# Minibinder mutants against an Actinomycetota cytotoxin

The target was a cytotoxin from Actinomycetota, or possibly one domain of it.

Target sequence: MSYLFKIPDSFKKTAKKKPKQMQERIAECITLLVENPRNPRLNSHKMKGTSGIWECYVDRDGNRVTFEYSADRKTIILRNNCNHDMLYRNP

Starting binder sequence: MRIELELSEKPREVYEDYRRRFKRRYGRPVSTASEIERAALAAIIYANITKGVMNKGAHRHIRVHQ

Predicted starting complex, target first:
């Protein structure tokens, strides 16, 4: 069960600042997410205190991606990518 | 079921590099429908993240029929 996806320019800009290996991890995370957001490796969950913003894990080192579903629930819209504390400031 | 795959120049380059790295790492070529579909999807996403390739809107699923 695969989704359509949108990767906004803001997401790409943030990712491009990271080392290439991390960019590759983020790309793999998005690939798994689009294929199946319920993949156990992602630990996808709704972020507390938000209306429809979700978070999943890029790796075991605290790196995360946030996303939302389109209104028709056929598209995953990426929001942010960050390691550690930054996502709590800008989900 | 028919597969619709749009690989412009940059995603195609990434896809071919993925295939080479897969073969080197696992000792065999990318061969199953699942492996091909995953490689193509990953190439599109990787090109978007690392090479700045813009999507033409929402992308369709990539499925390989055997």
């Amino acid at each position: 069960m695969s989704y359509l996806f949108k990767i906004p320019d803001s997401f790409k800009k943030t990712a491009k600042k990271k080392p290439k290996q991390m960019q590759e991890r983020i790309a793999e995370c998005i690939t798994l997410l689009v294929e199946n957001p319920r993949n156990p490796r992602l630990n996808s969950h709704k972020m507390k205190g938000t209306s429809g913003i979700w978070e999943c894990y890029v790796d075991r080192d605290g790196n995360r991606v946030t996303f939302e579903y389109s209104a028709d629930r056929k598209t995953i819209i990426l929001r942010n990518n960050c390691n550690h504390d930054m996502l709590y400031r800008n989900p | 079921m028919r597969i619709e795959l749009e690989l412009s120049e940059k995603p195609r380059e990434v896809y071919e590099d993925y295939r080479r790295r897969f073969k080197r790492r696992y000792g065999r070529p990318v061969s199953t429908a699942s492996e091909i579909e995953r490689a193509a999807l990953a190439a599109i996403i990787y090109a978007n993240i690392t090479k700045g390739v813009m999507n033409k809107g929402a992308h369709r699923h990539i499925r390989v029929h055997q």

Binding was never measured; every structure and effect described here is a computed prediction.

## Helix 2 and the loop that follows it

The first mutant of the starting binder had lysine in place of Ile45, in helix 2, and leucine in place of Val53, in the following loop. Ile45 had rested against the target's Phe5, Ala27, Ile30 and Thr31, and Val53 had made a backbone hydrogen bond to target Lys12. Predicted affinity decreased sharply, and the starting design remained the parent, the best design so far. The mutant could not be placed reliably on the target. A likely cause was the cost of burying a charge in a mostly nonpolar patch, although this mutant did not separate the two mutations.

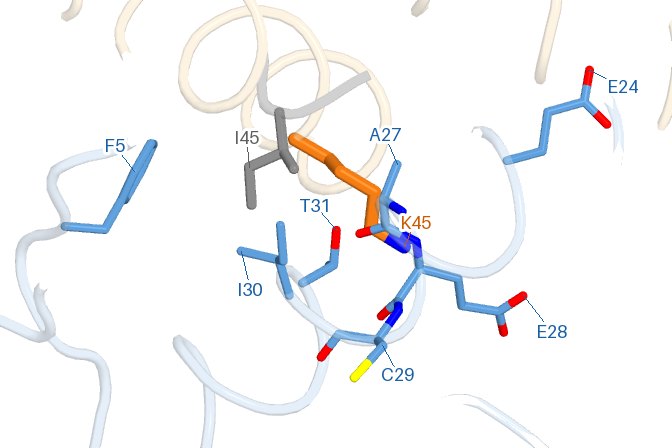
Lysine (orange) in place of Ile45 (gray), with the mutant laid onto the parent's pose and target residues, including Phe5, Ala27, Ile30 and Thr31, in blue. Throughout, dashed lines are the polar contacts of just the one model drawn; some don't hold up in repeat predictions, and the text doesn't count them.

Next came tyrosine in place of Asn48, in helix 2, with glutamate in place of the loop's Met54. Asn48 had touched target Ile7 and Lys12, hydrogen bonding to the lysine, while Met54 had lain against target Asp9. The pair decreased predicted affinity and was dropped. No dependable binding pose emerged. A rigid ring may have fitted poorly at position 48, or glutamate may have been repelled by target Asp9 in this parent, but neither could be singled out.

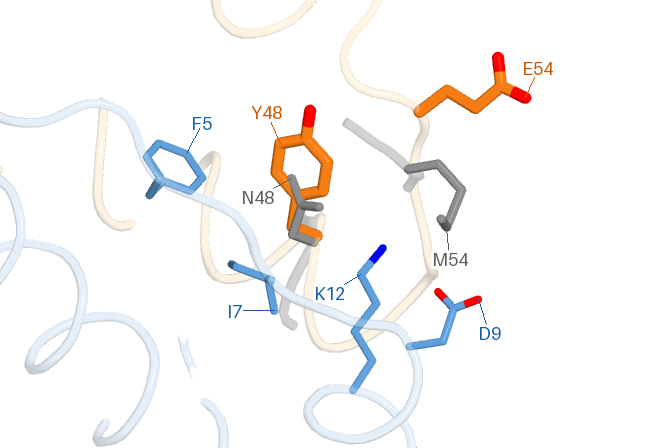
Tyrosine in place of Asn48 and glutamate in place of Met54, with target Phe5, Ile7, Asp9 and Lys12.

Valine in place of Arg60 altered a loop residue that had only grazed target Leu4. Predicted affinity was essentially unchanged, and the parent was kept. The valine found no lasting partner. Elsewhere, binder Tyr46 lost its hydrogen bond to target Glu24 and came against target Glu28, which suggested that neither the arginine nor that bond was essential.

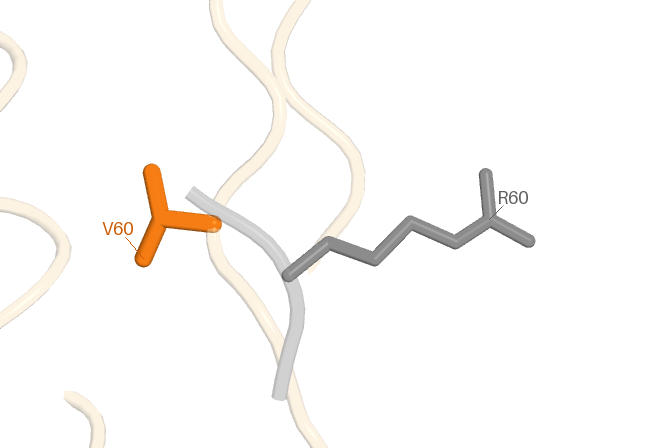
Valine in place of Arg60, with the parent laid onto the mutant's pose and no target residue near enough to draw.

Another mutant combined threonine in place of Ile45 with leucine in place of His59. The isoleucine had covered target Phe5, Ala27, Ile30 and Thr31, whereas the loop histidine had no consistent contact with the target. There was a large decrease in predicted affinity, so neither mutation was kept. The binding pose was uncertain. Threonine is branched like isoleucine but carries a hydroxyl, which the nonpolar patch probably could not satisfy. A contribution from the leucine could not be excluded.

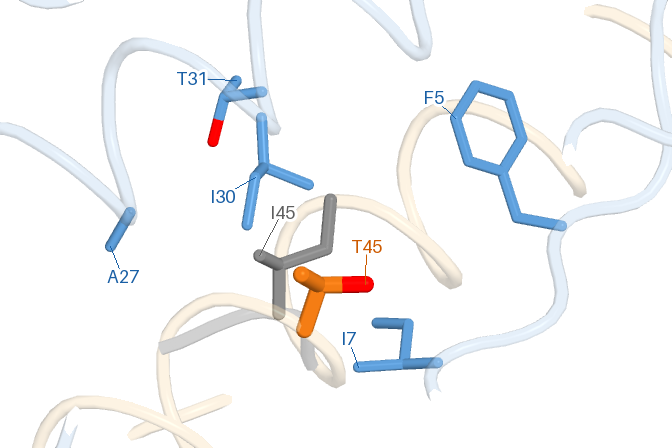
Threonine in place of Ile45, with target Phe5, Ile7, Ala27, Ile30 and Thr31.

Threonine in place of Asn48 was tried alone, removing the side chain that had touched target Ile7 and hydrogen bonded to target Lys12. Predicted affinity held about level, and the parent stayed. Threonine lay against both target residues but made no hydrogen bond. That bond therefore seemed to be worth little, as is common where water can serve as an alternative partner.

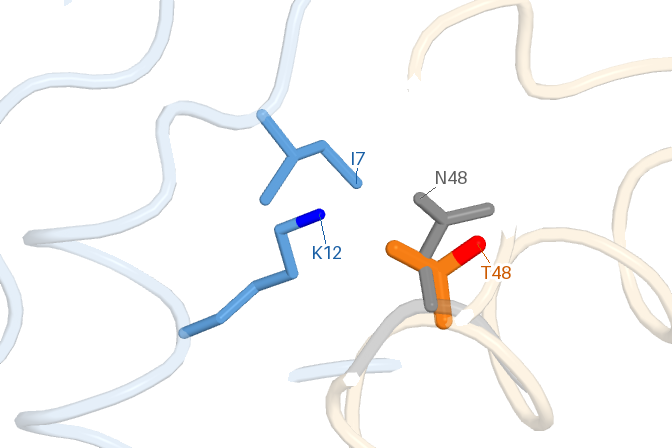
Threonine in place of Asn48, beside target Ile7 and Lys12.

In the binder's loop, tyrosine was put in place of Asn55, which had brushed target Phe5, Lys6, Ile7 and Lys12. The mutation made no appreciable difference to predicted affinity and was not carried forward. The new ring did settle against target Phe5. Any benefit may have been offset by the cost of holding a flexible loop still.

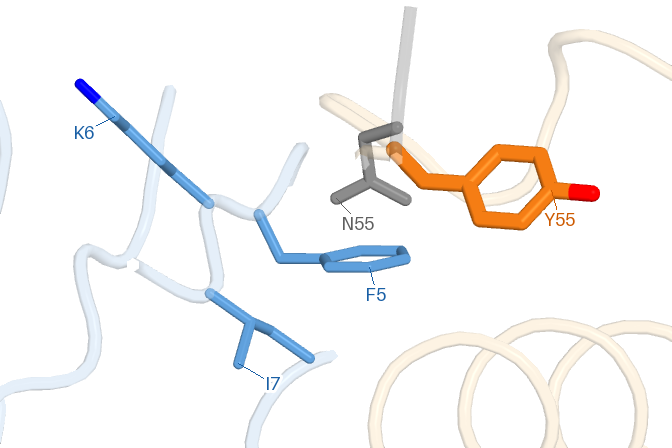
Tyrosine in place of Asn55, with target Phe5, Lys6 and Ile7.

## The middle of helix 2

Tyrosine in place of Ala42 enlarged a helix 2 side chain that had only just reached target Thr31. Predicted affinity increased greatly, and this mutant became the parent. Tyr42 packed against Ala27 and Glu28 of the target's helix. Binder Tyr46 gained contact with target Gln23 but lost its hydrogen bond to Glu24, while binder Asn48 and Ile49 stopped packing against target Lys12 and Phe11, respectively. The ring probably filled space between the helices that alanine had left empty, burying enough surface to outweigh those losses.

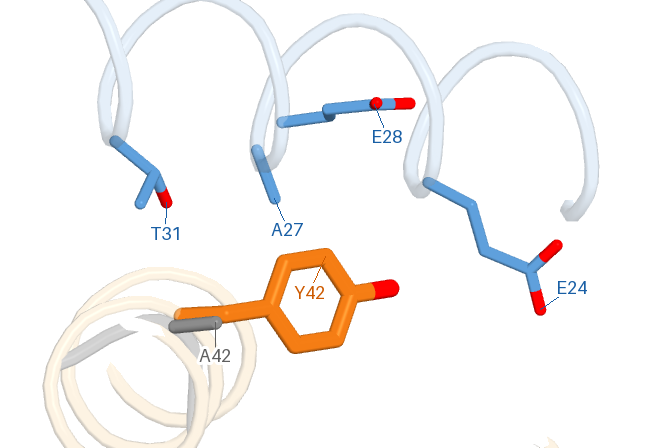
Tyrosine in place of Ala42, with target Glu24, Ala27, Glu28 and Thr31.

The Tyr42 parent then received lysine in place of Ile45 and isoleucine in place of His59. Ile45 had still been seated on target Phe5, Ala27, Ile30 and Thr31, and His59, in the loop, had lightly touched target Leu4. A steep decrease in predicted affinity followed, and the mutant was discarded. It had no trustworthy pose. Every mutant so far with a polar residue at position 45 had fared badly, each with a different second mutation, which pointed to a need for a nonpolar side chain there.

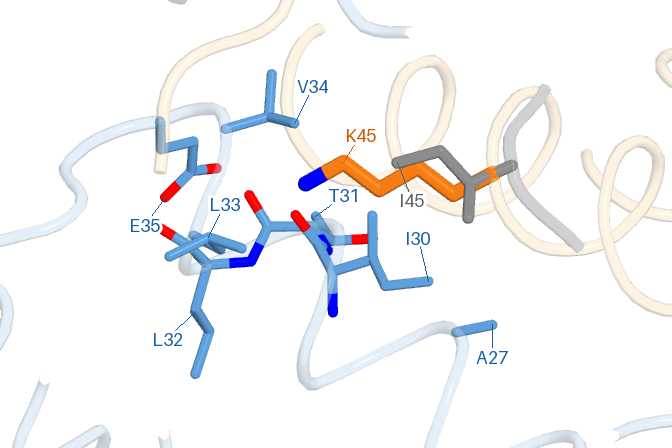
Lysine in place of Ile45, with the mutant laid onto the parent's pose near target Ala27, Ile30, Thr31 and Val34.

## The C-terminal loop

Proline in place of Gly52 was paired with lysine in place of Arg60. In the parent's loop, Gly52 had no regular target partner, and Arg60 had hydrogen bonded to target Ser2. Predicted affinity stayed much the same, and the parent was retained. The proline skimmed target Lys16, while the binder's new lysine held no contact. The loop apparently tolerated both a stiffer backbone and the loss of a peripheral hydrogen bond.

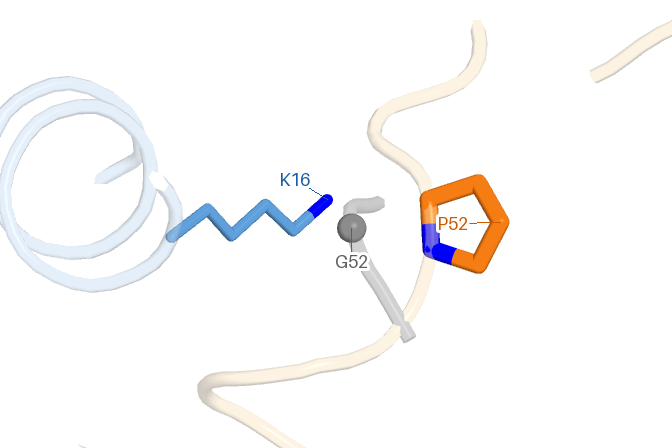
Proline in place of Gly52, near target Lys16.

Threonine in place of Ala58 added a hydroxyl and some bulk where the loop had made glancing contact with target Phe5. No real change in predicted affinity resulted, so alanine stayed. The threonine did not engage the target consistently, and the faint contact it replaced had presumably contributed little.

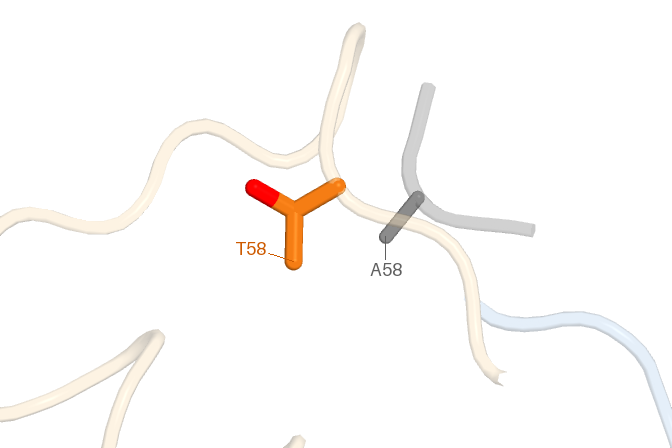
Threonine in place of Ala58, with the parent laid onto the mutant's pose and no target residue within drawing range.

Leucine in place of Val53 was now tested by itself. In this parent, the valine had no persistent contact with the target. Predicted affinity was about equal to the parent's, and the mutation was not adopted. Leu53 made a backbone hydrogen bond to target Lys12, an interaction that requires no particular side chain. Although the parent differed, this result supported the view that lysine at position 45 had caused the first mutant's decrease.

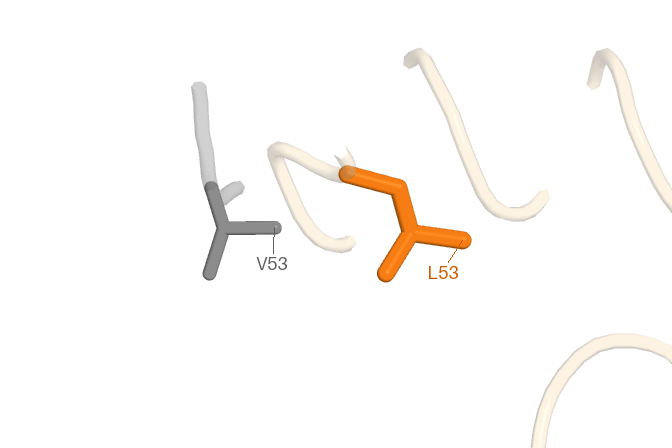
Leucine in place of Val53, with the parent laid onto the mutant's pose and no target residue close enough to show.

With glutamine in place of Asn55, the loop carried a longer amide where it had lightly met target Asp9 and Lys12. This left predicted affinity roughly where it was, and the parent stood. Glutamine formed no stable contact with the target. Together with the earlier tyrosine, it suggested that little depended on the side chain at position 55.

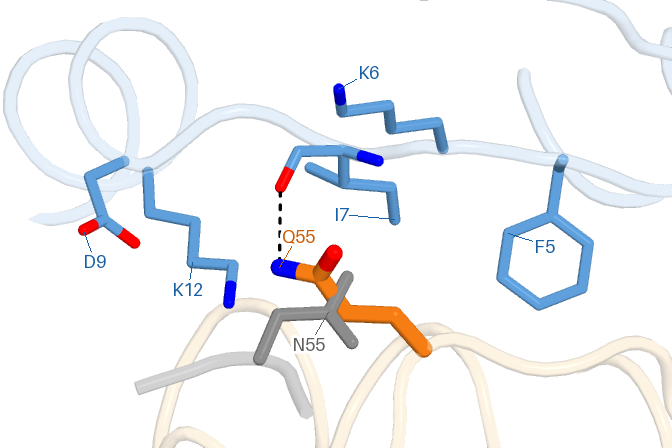
Glutamine in place of Asn55, with the parent laid onto the mutant's pose beside target Phe5, Lys6, Ile7, Asp9 and Lys12.

## Helix 2 toward the loop

Valine in place of Ile45 came with phenylalanine in place of Asn55. Ile45 had contacted target Phe5, Ala27, Ile30 and Thr31, while Asn55 had only grazed target Asp9 and Lys12. Predicted affinity was practically unaltered, and neither mutation was taken forward. Valine kept the isoleucine's contacts except for target Thr31, and the phenylalanine found no firm partner. Valine is close to threonine in size and shape, so the contrast between their mutants implied that polarity mattered more than a small loss of volume at position 45.

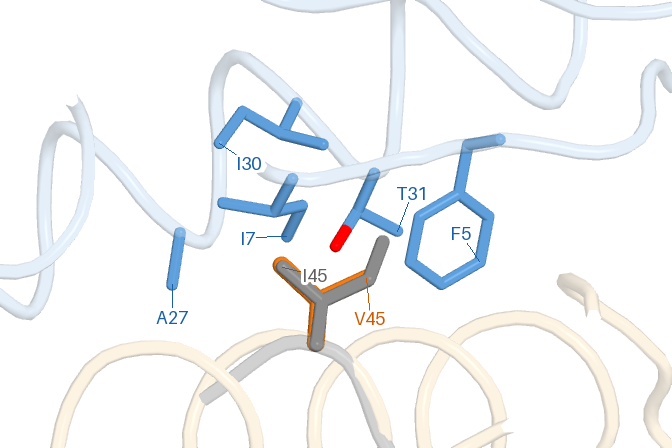
Valine in place of Ile45, with target Phe5, Ile7, Ala27, Ile30 and Thr31.

The next mutant had arginine in place of Asn48 and leucine in place of Val53. Asn48 had leaned on target Ile7 and hydrogen bonded to target Lys12; Val53 had no sustained contact. Predicted affinity showed no clear shift, and the parent was kept. Arginine stretched across target Phe5, Ile7 and Lys12 without the hydrogen bond, and this time the leucine made no lasting contact. The added packing may have been balanced by the cost of bringing a positive charge near target Lys12.

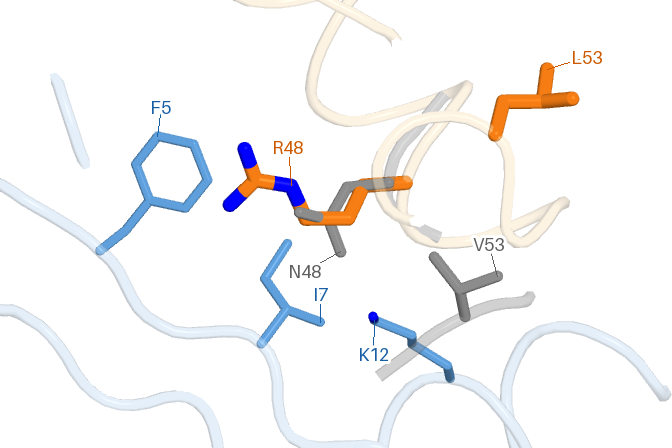
Arginine in place of Asn48 and leucine in place of Val53, with target Phe5, Ile7 and Lys12.

Phenylalanine in place of Thr50, at the end of helix 2, was combined with glutamate in place of Met54. Thr50 had made faint contact with target Lys16 and Gln23, as had Met54 with target Lys12. Predicted affinity increased, and both mutations joined Tyr42 in the new parent. Phe50 lay against target Ala15, Lys16 and Gln23, while Glu54 had no regular partner. In helix 1, binder Arg21 now packed against target Glu24 and formed salt bridges with it and Glu28. Binder Asn48 lost its hold on target Ile7 and Lys12, and binder Arg38 stopped packing against target Glu35. The ring's cover of nonpolar side-chain carbons and the new salt bridges plausibly explained the gain, but neither mutation was tested alone.

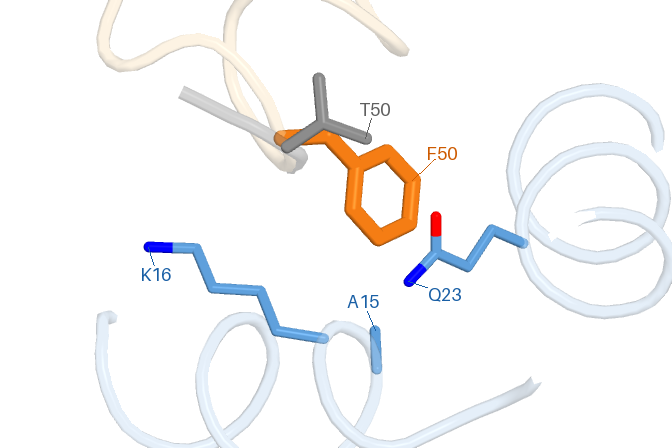
Phenylalanine in place of Thr50, with target Ala15, Lys16 and Gln23.

## The flanks of helix 2

Isoleucine in place of Glu37 removed a negative charge from a helix 2 position that had no consistent contact with the target. The result was an increase in predicted affinity, making this mutant the parent. Isoleucine did not engage the target either, and the only other change was that binder Arg21 ceased packing against target Glu24 while keeping its salt bridges. The contacts did not explain the gain.

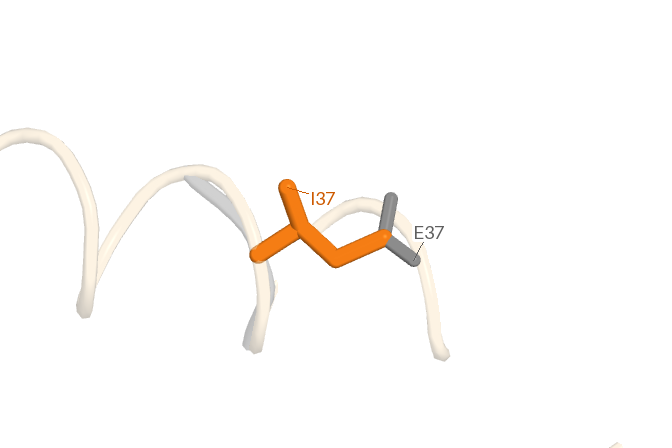
Isoleucine in place of Glu37, with no target residue near enough to draw.

Valine in place of Ile44 and isoleucine in place of Tyr46 were then introduced together in helix 2. Ile44 had just reached target Phe5, whereas Tyr46 had spread over target Gln23, Glu24 and Ala27. Predicted affinity decreased, and the parent was retained. Val44 still brushed target Phe5, but Ile46 reached only target Ala27. Binder Arg21 lost its salt bridge to target Glu28, although an unfavorable approach of binder Asp17 to target Glu24 also disappeared. Losing the broad ring and the salt bridge was the likelier cause, though an effect of the valine remained possible.

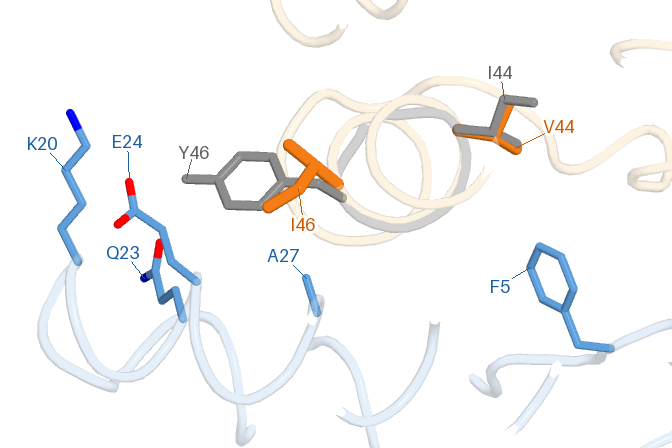
Isoleucine in place of Tyr46 and valine in place of Ile44, with target Phe5, Lys20, Gln23, Glu24 and Ala27.

## The interface as a whole

The best design had isoleucine in place of Glu37, tyrosine in place of Ala42, phenylalanine in place of Thr50 and glutamate in place of Met54. Its predicted affinity was far higher than the starting design's, and its interface was modelled with confidence.

Best binder sequence: MRIELELSEKPREVYEDYRRRFKRRYGRPVSTASEIIRAALYAIIYANIFKGVENKGAHRHIRVHQ

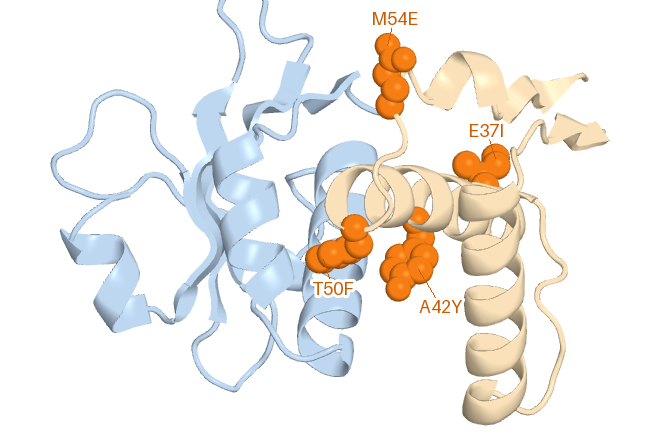
The whole final complex, with the target in pale blue, the binder in pale orange and the side chains that differ from the start as orange spheres.

The predictions favored a binder whose helix 2 presented a nonpolar center to the target. Binder Leu41 met target Thr31 and Val34, binder Ile45 met target Phe5, Ile30 and Thr31, and binder Ile49 met target Ile7 and Lys12. Of these, only position 45 was varied, and it accepted isoleucine or valine. Aromatic rings were favored around this center. The evidence was clearest for binder Tyr42, over target Ala27, Glu28 and Thr31; support for binder Tyr46 and Phe50 came from double mutants.

Positive side chains complemented the target's acidic helix, with binder Arg21 bridging to target Glu24 and Glu28, and binder Arg38 to target Glu35, though neither arginine was varied. Like charges remained close between binder Asp17 and target Glu24, and between binder Arg38 and target Arg41. At binder position 37, isoleucine was preferred to glutamate without an evident reason.

Mutations confined to the binder's loop offered little, as did threonine or arginine at position 48, and tyrosine there appeared only in a mutant with decreased predicted affinity. Above all, the predictions favored keeping broad rings at positions 42, 46 and 50 and avoiding charged or polar side chains at position 45.